# A nanobody against an archaeal ArsR family regulator

The most distinctive residue at this site was a leucine, a hydrophobic spot on a helix that also presented a threonine and histidines. The target was an archaeal transcriptional regulator of the ArsR family, possibly just one domain of it, and the binder was a 113-residue nanobody. Nothing here was measured: the structures were predicted, and every verdict on binding was drawn from them.

Target sequence: MKVFKCLHQSNIMDMCSVEDTELEVADVEEFLKIFRLLSNPIRLKIALLIKNKERCVCELERALKIDQTLVSHHLRSFKEIDAVNERRAGKWRYYKLKDENLKKVLSII

Starting nanobody: EVQLVESGGGVVQPGGSLRLSCVASRIILSLNDNAWYRQTPGNQRDWLATILTDGDTLYADSVKGRFTVSRDNAKNTVYLQMNSLRPEDTALYYCRDENYSYWGQGTLVTVSS

Structure prediction before any mutation:
């Protein structure tokens, strides 16, 4: 058993007791990718728009009132972490979320 | 009330340079994508440049290599550096917060000899 001593600002009183086992630190990288993706308001709006429904770039451009170049740029961020399914129909590209952790995060909104 | 105020417009000769500023109040620009647009009479507003929340920049083909968008987070200000100006750059220039679709009132740029 390894025992850590805790220091309080006013005095040193009790020792923090930590078992001989070390604390487990979770790997957060999977969710961190999601939070980084969603830290941009436009990407958060895109995620909500394509969470449960497949949508094309033109629908996103119209809804968000931003240039297609910016929409495509943001959609590339989703593709880089494999968060979307992309389907091509002629010249149109359609996107829908596939990452289950991303969907879980969005469900609390 | 959110306000975006553009400044720095004026008259300049072809080949000249101007720097536009967009100062925001009651909104933190660095939390949103920020863009510059311009408008000539009788036409829709044309997108020119965007600075993203992470600092990346995107440009319309018509201004690539001549215009540079930047942001000073401490001053809550977005800039558009315009170089090698041409008569066709004459327009009313607007900044816009892309998340909330707030627009400034515009600053006029006139490029003429």

Numbering runs sequentially along each chain, with no antibody scheme. The leucine was target L70, flanked by T69, H73 and H74. The site also included P41, I42 and K45 on another helix, N40 in the loop before them, and the stretch from L64 to D67. In each round, a script made replacements in the baseline, meaning the best design up to that point.

## CDR2 and the L70 helix

Round 1 tried T50N/L52F, and the pair came out far behind in the prediction. Binder T50 had rested on target L70, and binder L52 on H73, but the variant could not be placed reliably. A more polar amide beside a leucine and a bulky ring beside a histidine were both plausible problems, and the round could not separate them.

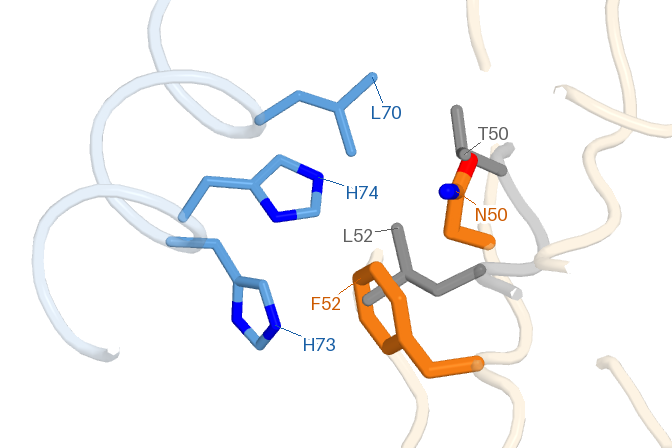
T50N/L52F near target L70, H73 and H74, with old side chains in gray, new ones in orange and target residues in blue. In every panel, a dashed line is a polar contact in that particular model; a bond that most other predictions lack is treated as absent in the text.

In round 2, L58E was computed to be strongly unfavorable. Binder L58 had covered target L70 and H73, whereas glutamate left no trustworthy model of the complex. A carboxylate pays heavily for leaving water, so it probably made a poor cover for a leucine. The starting design remained the baseline.

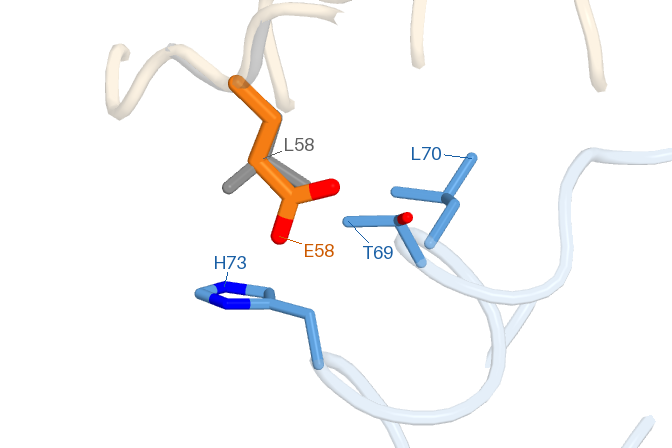
L58E laid onto the earlier design's pose, beside target T69, L70 and H73.

## CDR3 and neighboring CDR2 contacts

N99S, in round 3, gave a better predicted binder and became the baseline. Binder N99 had leaned on target P41 and hydrogen-bonded to K45 through both backbone and side chain. Serine kept the P41 contact and the backbone bond but gave up the side-chain bond. Elsewhere, binder D33 gained contact with I42, and L52 with L70. The smaller residue may have let the surfaces settle together, outweighing the lost bond.

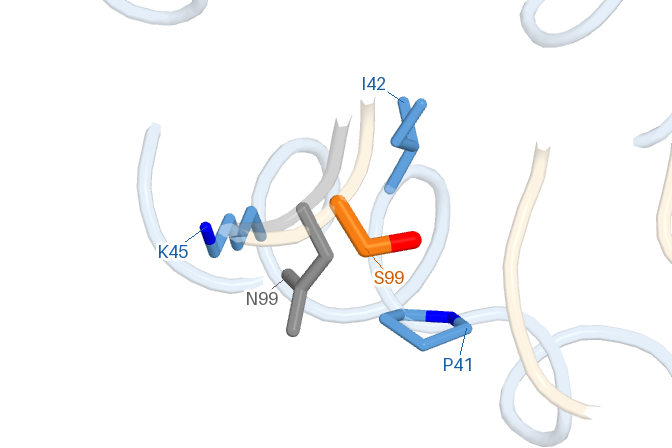
N99S beside target P41, I42 and K45.

Round 4 added L52V/E98D, which came out ahead in the prediction. Binder L52 had by then been lying against target L70, H73 and H74, while valine only grazed these and N40. Aspartate at 98 kept glutamate's contacts with I66 and L70. Binder D56 now reached H73, and Y100 reached P41. Shortening the side chains perhaps let their neighbors approach, although neither replacement could be credited alone. Both were carried forward with N99S.

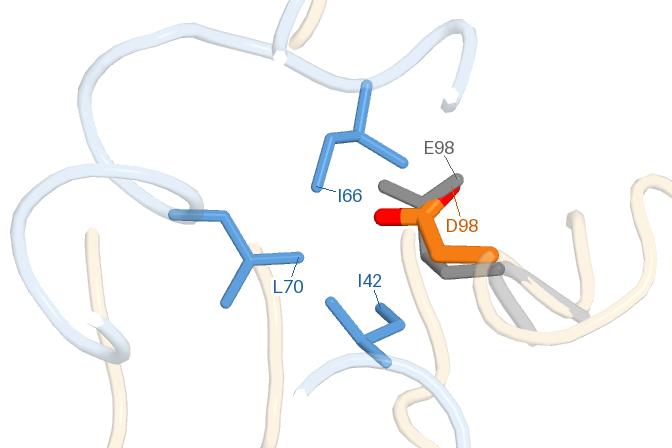
E98D beside target I42, I66 and L70.

S101G in round 5 left predicted binding essentially unchanged. Binder S101 had only brushed target L64, and glycine made no lasting contact, so there was apparently little to lose. The baseline kept serine.

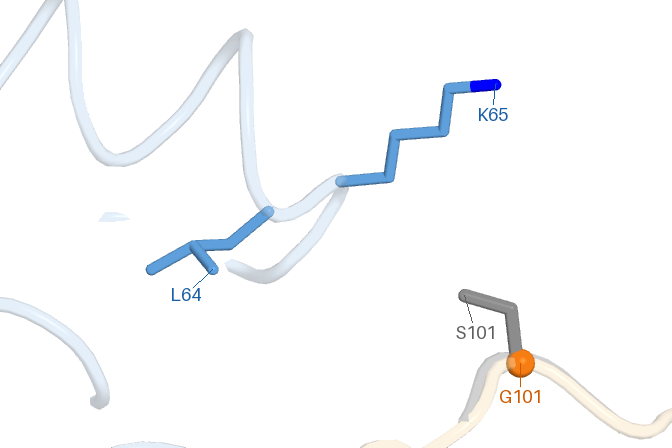
S101G near target L64 and K65.

## CDR1, CDR2 and the rim of the site

Round 6 combined L31I/L58H and produced a much poorer predicted binder. Binder position 31 skimmed target P41 with either side chain. H58 still met L70 and H73 and added T69, but the binder lost contacts elsewhere: D33 with I42, W47 with T69, and D98 with L70. That pattern pointed toward position 58, though the pair alone could not settle it.

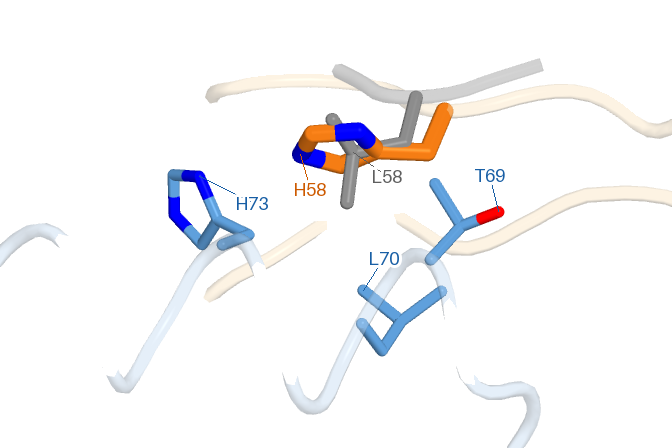
L58H against target T69, L70 and H73.

With T53S in round 7, the prediction was about level. Threonine and serine each hydrogen-bonded to target N40, suggesting that the methyl group of binder T53 contributed little. The replacement was not kept.

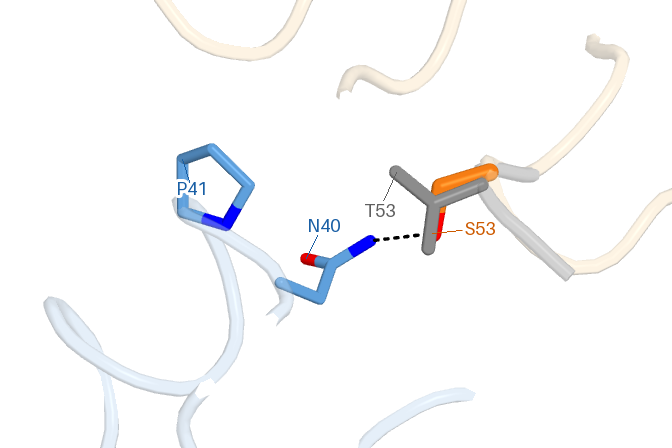
T53S next to target N40 and P41.

Round 8 brought Y100F, which was computed to be roughly neutral. Either binder ring lay against target P41. Aromatic faces pair well with proline, and the tyrosine hydroxyl seemed dispensable here. Y100 stayed in the baseline.

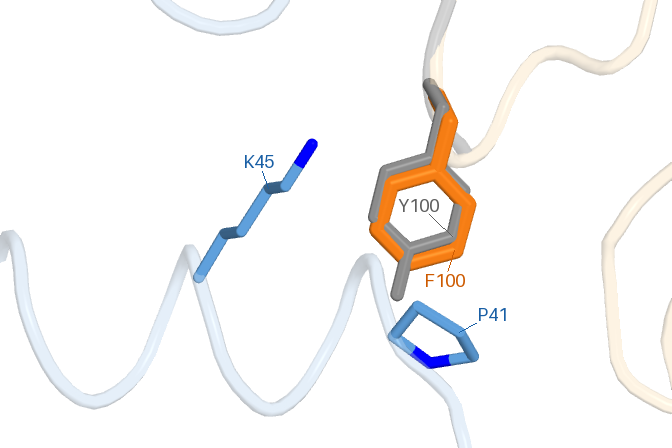
Y100F near target P41 and K45.

D56L, in round 9, was expected to be a weaker binder and was dropped. Leucine touched target H73 just as binder D56 had, so the contacts did not explain the result. Aspartate may have suited the polar histidine better, or helped hold the CDR2 turn.

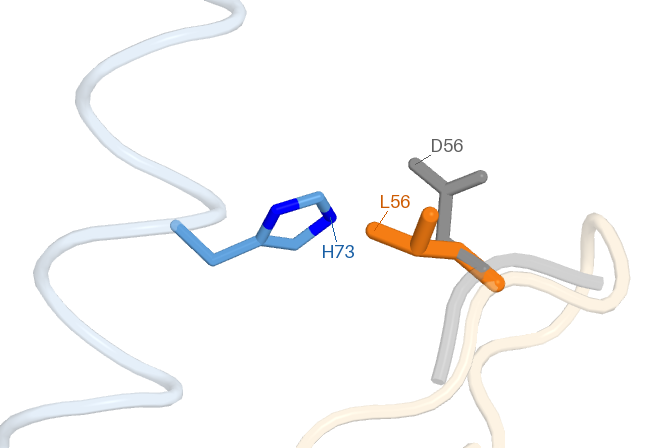
D56L beside target H73.

## Polar contacts with N40, H74 and the K65 loop

In round 10, D33N/R96S fell far behind in the prediction. Binder D33 had hydrogen-bonded to target N40 and H74 while touching I42, and binder R96 had bonded to the backbone of K65. The variant had no dependable placement. Asparagine removed a negative charge, and serine removed both a positive charge and a long reach, so either could have been responsible.

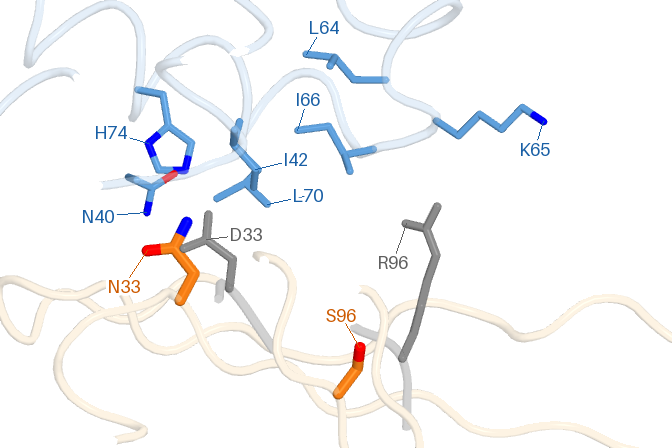
D33N/R96S among target N40, I42, L64, K65, I66, L70 and H74.

Round 11 tested S101Q, with no real change in predicted binding. Where binder S101 had merely grazed target L64, glutamine hydrogen-bonded to its backbone and lay along K65. At the edge of a site, such a bond may only replace one made to water. Since glycine had also been neutral, the position looked permissive, and serine stayed.

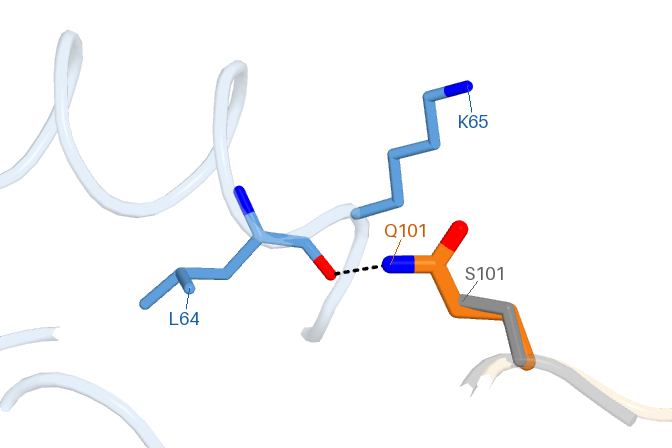
S101Q beside target L64 and K65.

R96Y made a far poorer predicted binder in round 12. Binder R96 had reached the backbone of target K65, but with tyrosine the complex could not be modelled with confidence. A long, flexible arginine donates hydrogen bonds readily to backbone carbonyls, and a rigid phenol probably could not reproduce that geometry.

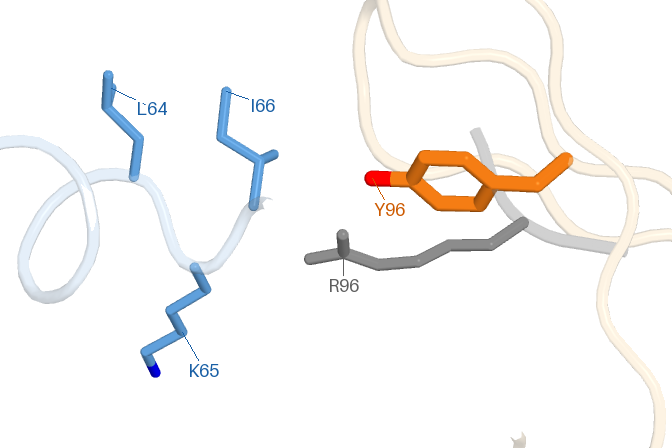
R96Y near target L64, K65 and I66.

Round 13 tried D33S, computed to be highly unfavorable. No reliable arrangement took the place of binder D33's bonds to target N40 and H74 and its contact with I42. Serine is shorter and uncharged, and its lone hydroxyl was probably unable to bridge the two helices as the carboxylate had.

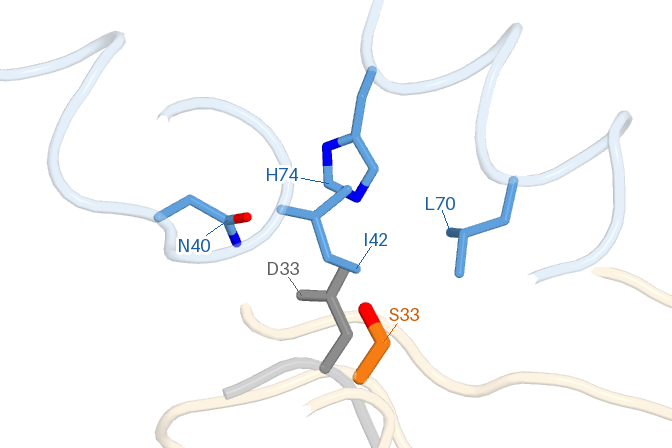
D33S near target N40, I42, L70 and H74.

## The N40 and P41 corner

S99I came out behind in the prediction in round 14. Like binder S99, isoleucine touched target P41 and kept the backbone bond to K45, and it also reached I42. However, binder D33 lost I42, D98 lost L70, and Y100 lost P41. The branched side chain seemed to gain its own contact by holding its neighbors away, consistent with serine's earlier advantage over asparagine.

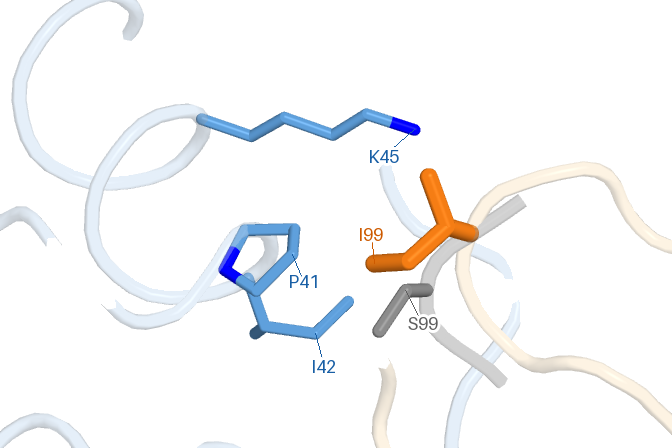
S99I against target P41, I42 and K45.

Round 15 paired L31E/T53H, and the variant was expected to be a weaker binder. Binder E31 stayed at the fringe of target P41, as leucine had. H53 preserved threonine's hydrogen bond to N40 and pressed against that residue as well. The contacts offered no clear cause, and the cost could not be assigned to the new charge or the larger ring.

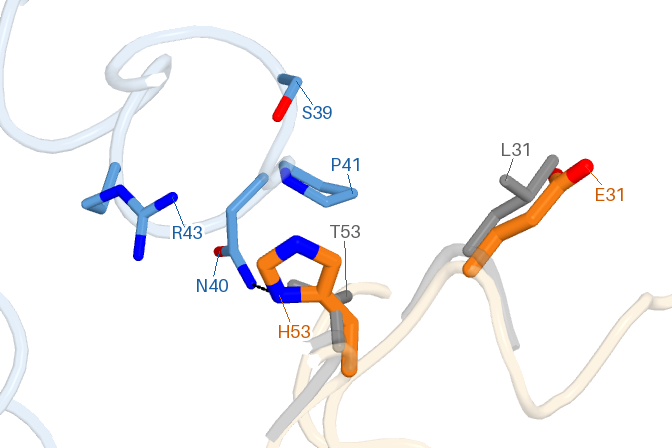
L31E/T53H near target S39, N40, P41 and R43.

## The face around L70 and H74

L58H on its own, in round 16, was a much poorer predicted binder. Histidine retained binder L58's contacts with target L70 and H73, added T69 and hydrogen-bonded to H73. Binder W47 also gained L70, and V52 closed on H73. Yet the losses from round 6 returned: D33 with I42, W47 with T69, and D98 with L70. L58H was therefore sufficient for a large setback without L31I. Together with L58E, it suggested that this patch preferred a nonpolar partner, even over one offering a hydrogen bond.

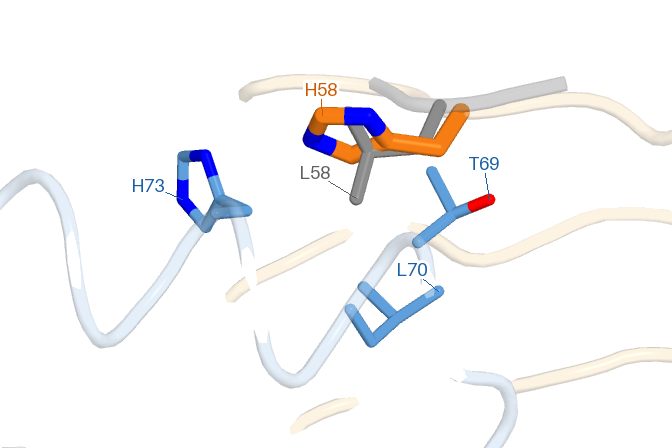
L58H beside target T69, L70 and H73.

In round 17, V52F/S99W landed far behind in the prediction. Binder V52 had sat lightly over target N40, L70, H73 and H74, while S99 had met P41 and K45. With both enlarged, no convincing complex emerged. Crowding was a reasonable guess, but as in round 1, F52 was not tested alone.

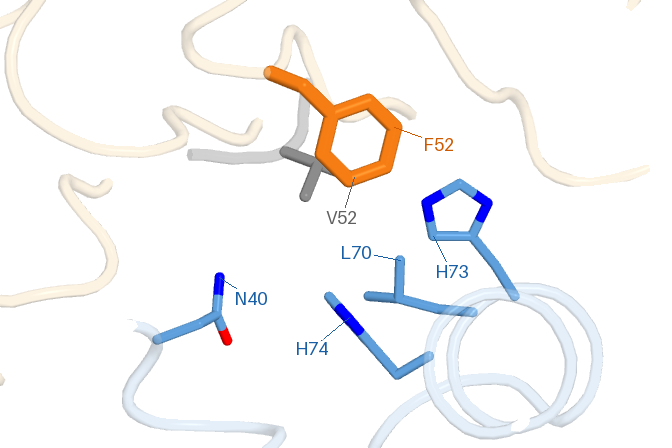
V52F near target N40, L70, H73 and H74.

D33Q was computed to be strongly unfavorable in round 18. The binder's placement became uncertain, leaving no identifiable substitute for D33's contacts with target N40, H74 and I42. Glutamine can hydrogen-bond, but it is longer and neutral. Since shorter serine had also fared badly, the site probably called for aspartate's charge, its exact reach, or both.

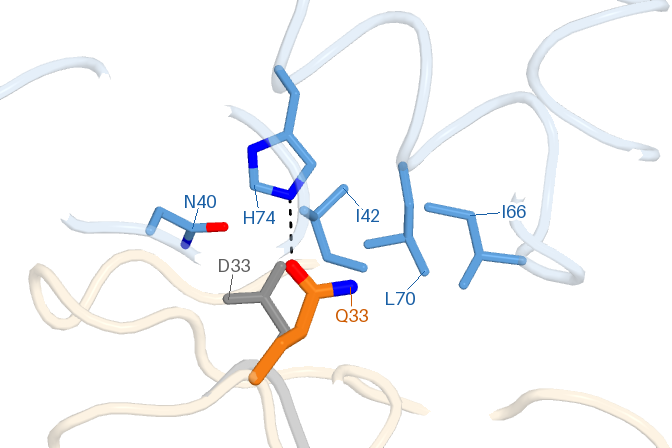
D33Q among target N40, I42, I66, L70 and H74.

Round 19 tried V52A/D98E and yielded a poorer predicted binder. Of binder V52's light contacts, alanine retained only a faint one with target H73. Glutamate at 98 met I66 and L70 just as aspartate had. Alanine may have been too small, or the return to glutamate may have undone part of the gain from round 4.

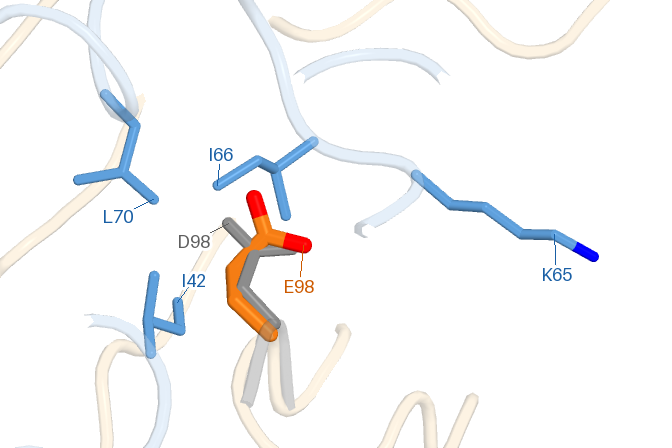
D98E near target I42, K65, I66 and L70.

## What the target wants from a binder

The best design was the baseline from round 4, carrying L52V/E98D/N99S. It came out far ahead of the start in the prediction, although its modelled interface was only moderately confident.

Final nanobody: EVQLVESGGGVVQPGGSLRLSCVASRIILSLNDNAWYRQTPGNQRDWLATIVTDGDTLYADSVKGRFTVSRDNAKNTVYLQMNSLRPEDTALYYCRDDSYSYWGQGTLVTVSS

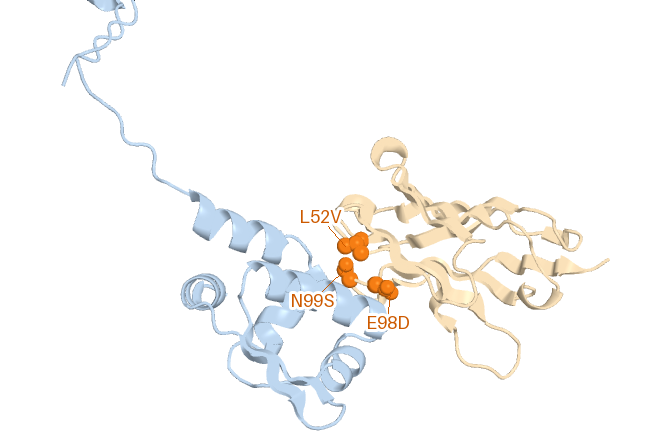
The final complex, with the target in pale blue, the binder in pale orange and side chains that differ from the start as orange spheres.

The predictions favored three binder anchors: aspartate at 33 bridging target N40 and H74, arginine at 96 reaching the K65 backbone, and leucine at 58 covering L70 and H73. Every variant that altered one of them fell far behind. Binder W47, against D67 and T69, and T50, against L70, completed that face, though neither was tested alone.

Around the anchors, the predictions favored compact side chains. Serine at binder position 99 beat asparagine and isoleucine beside target P41 and K45, while V52 and D98 were supported only as a pair. Aspartate at 56 did better than leucine beside H73. There was more freedom at the rim, where 53 accepted serine or threonine, 100 accepted phenylalanine or tyrosine, and 101 tolerated glycine or glutamine.

The changes to avoid were charged or polar replacements at 58, loss of D33 or R96, and added bulk at 99 and possibly 52. An extra hydrogen bond or contact did not by itself improve predicted binding, especially when neighboring residues lost their hold on the target.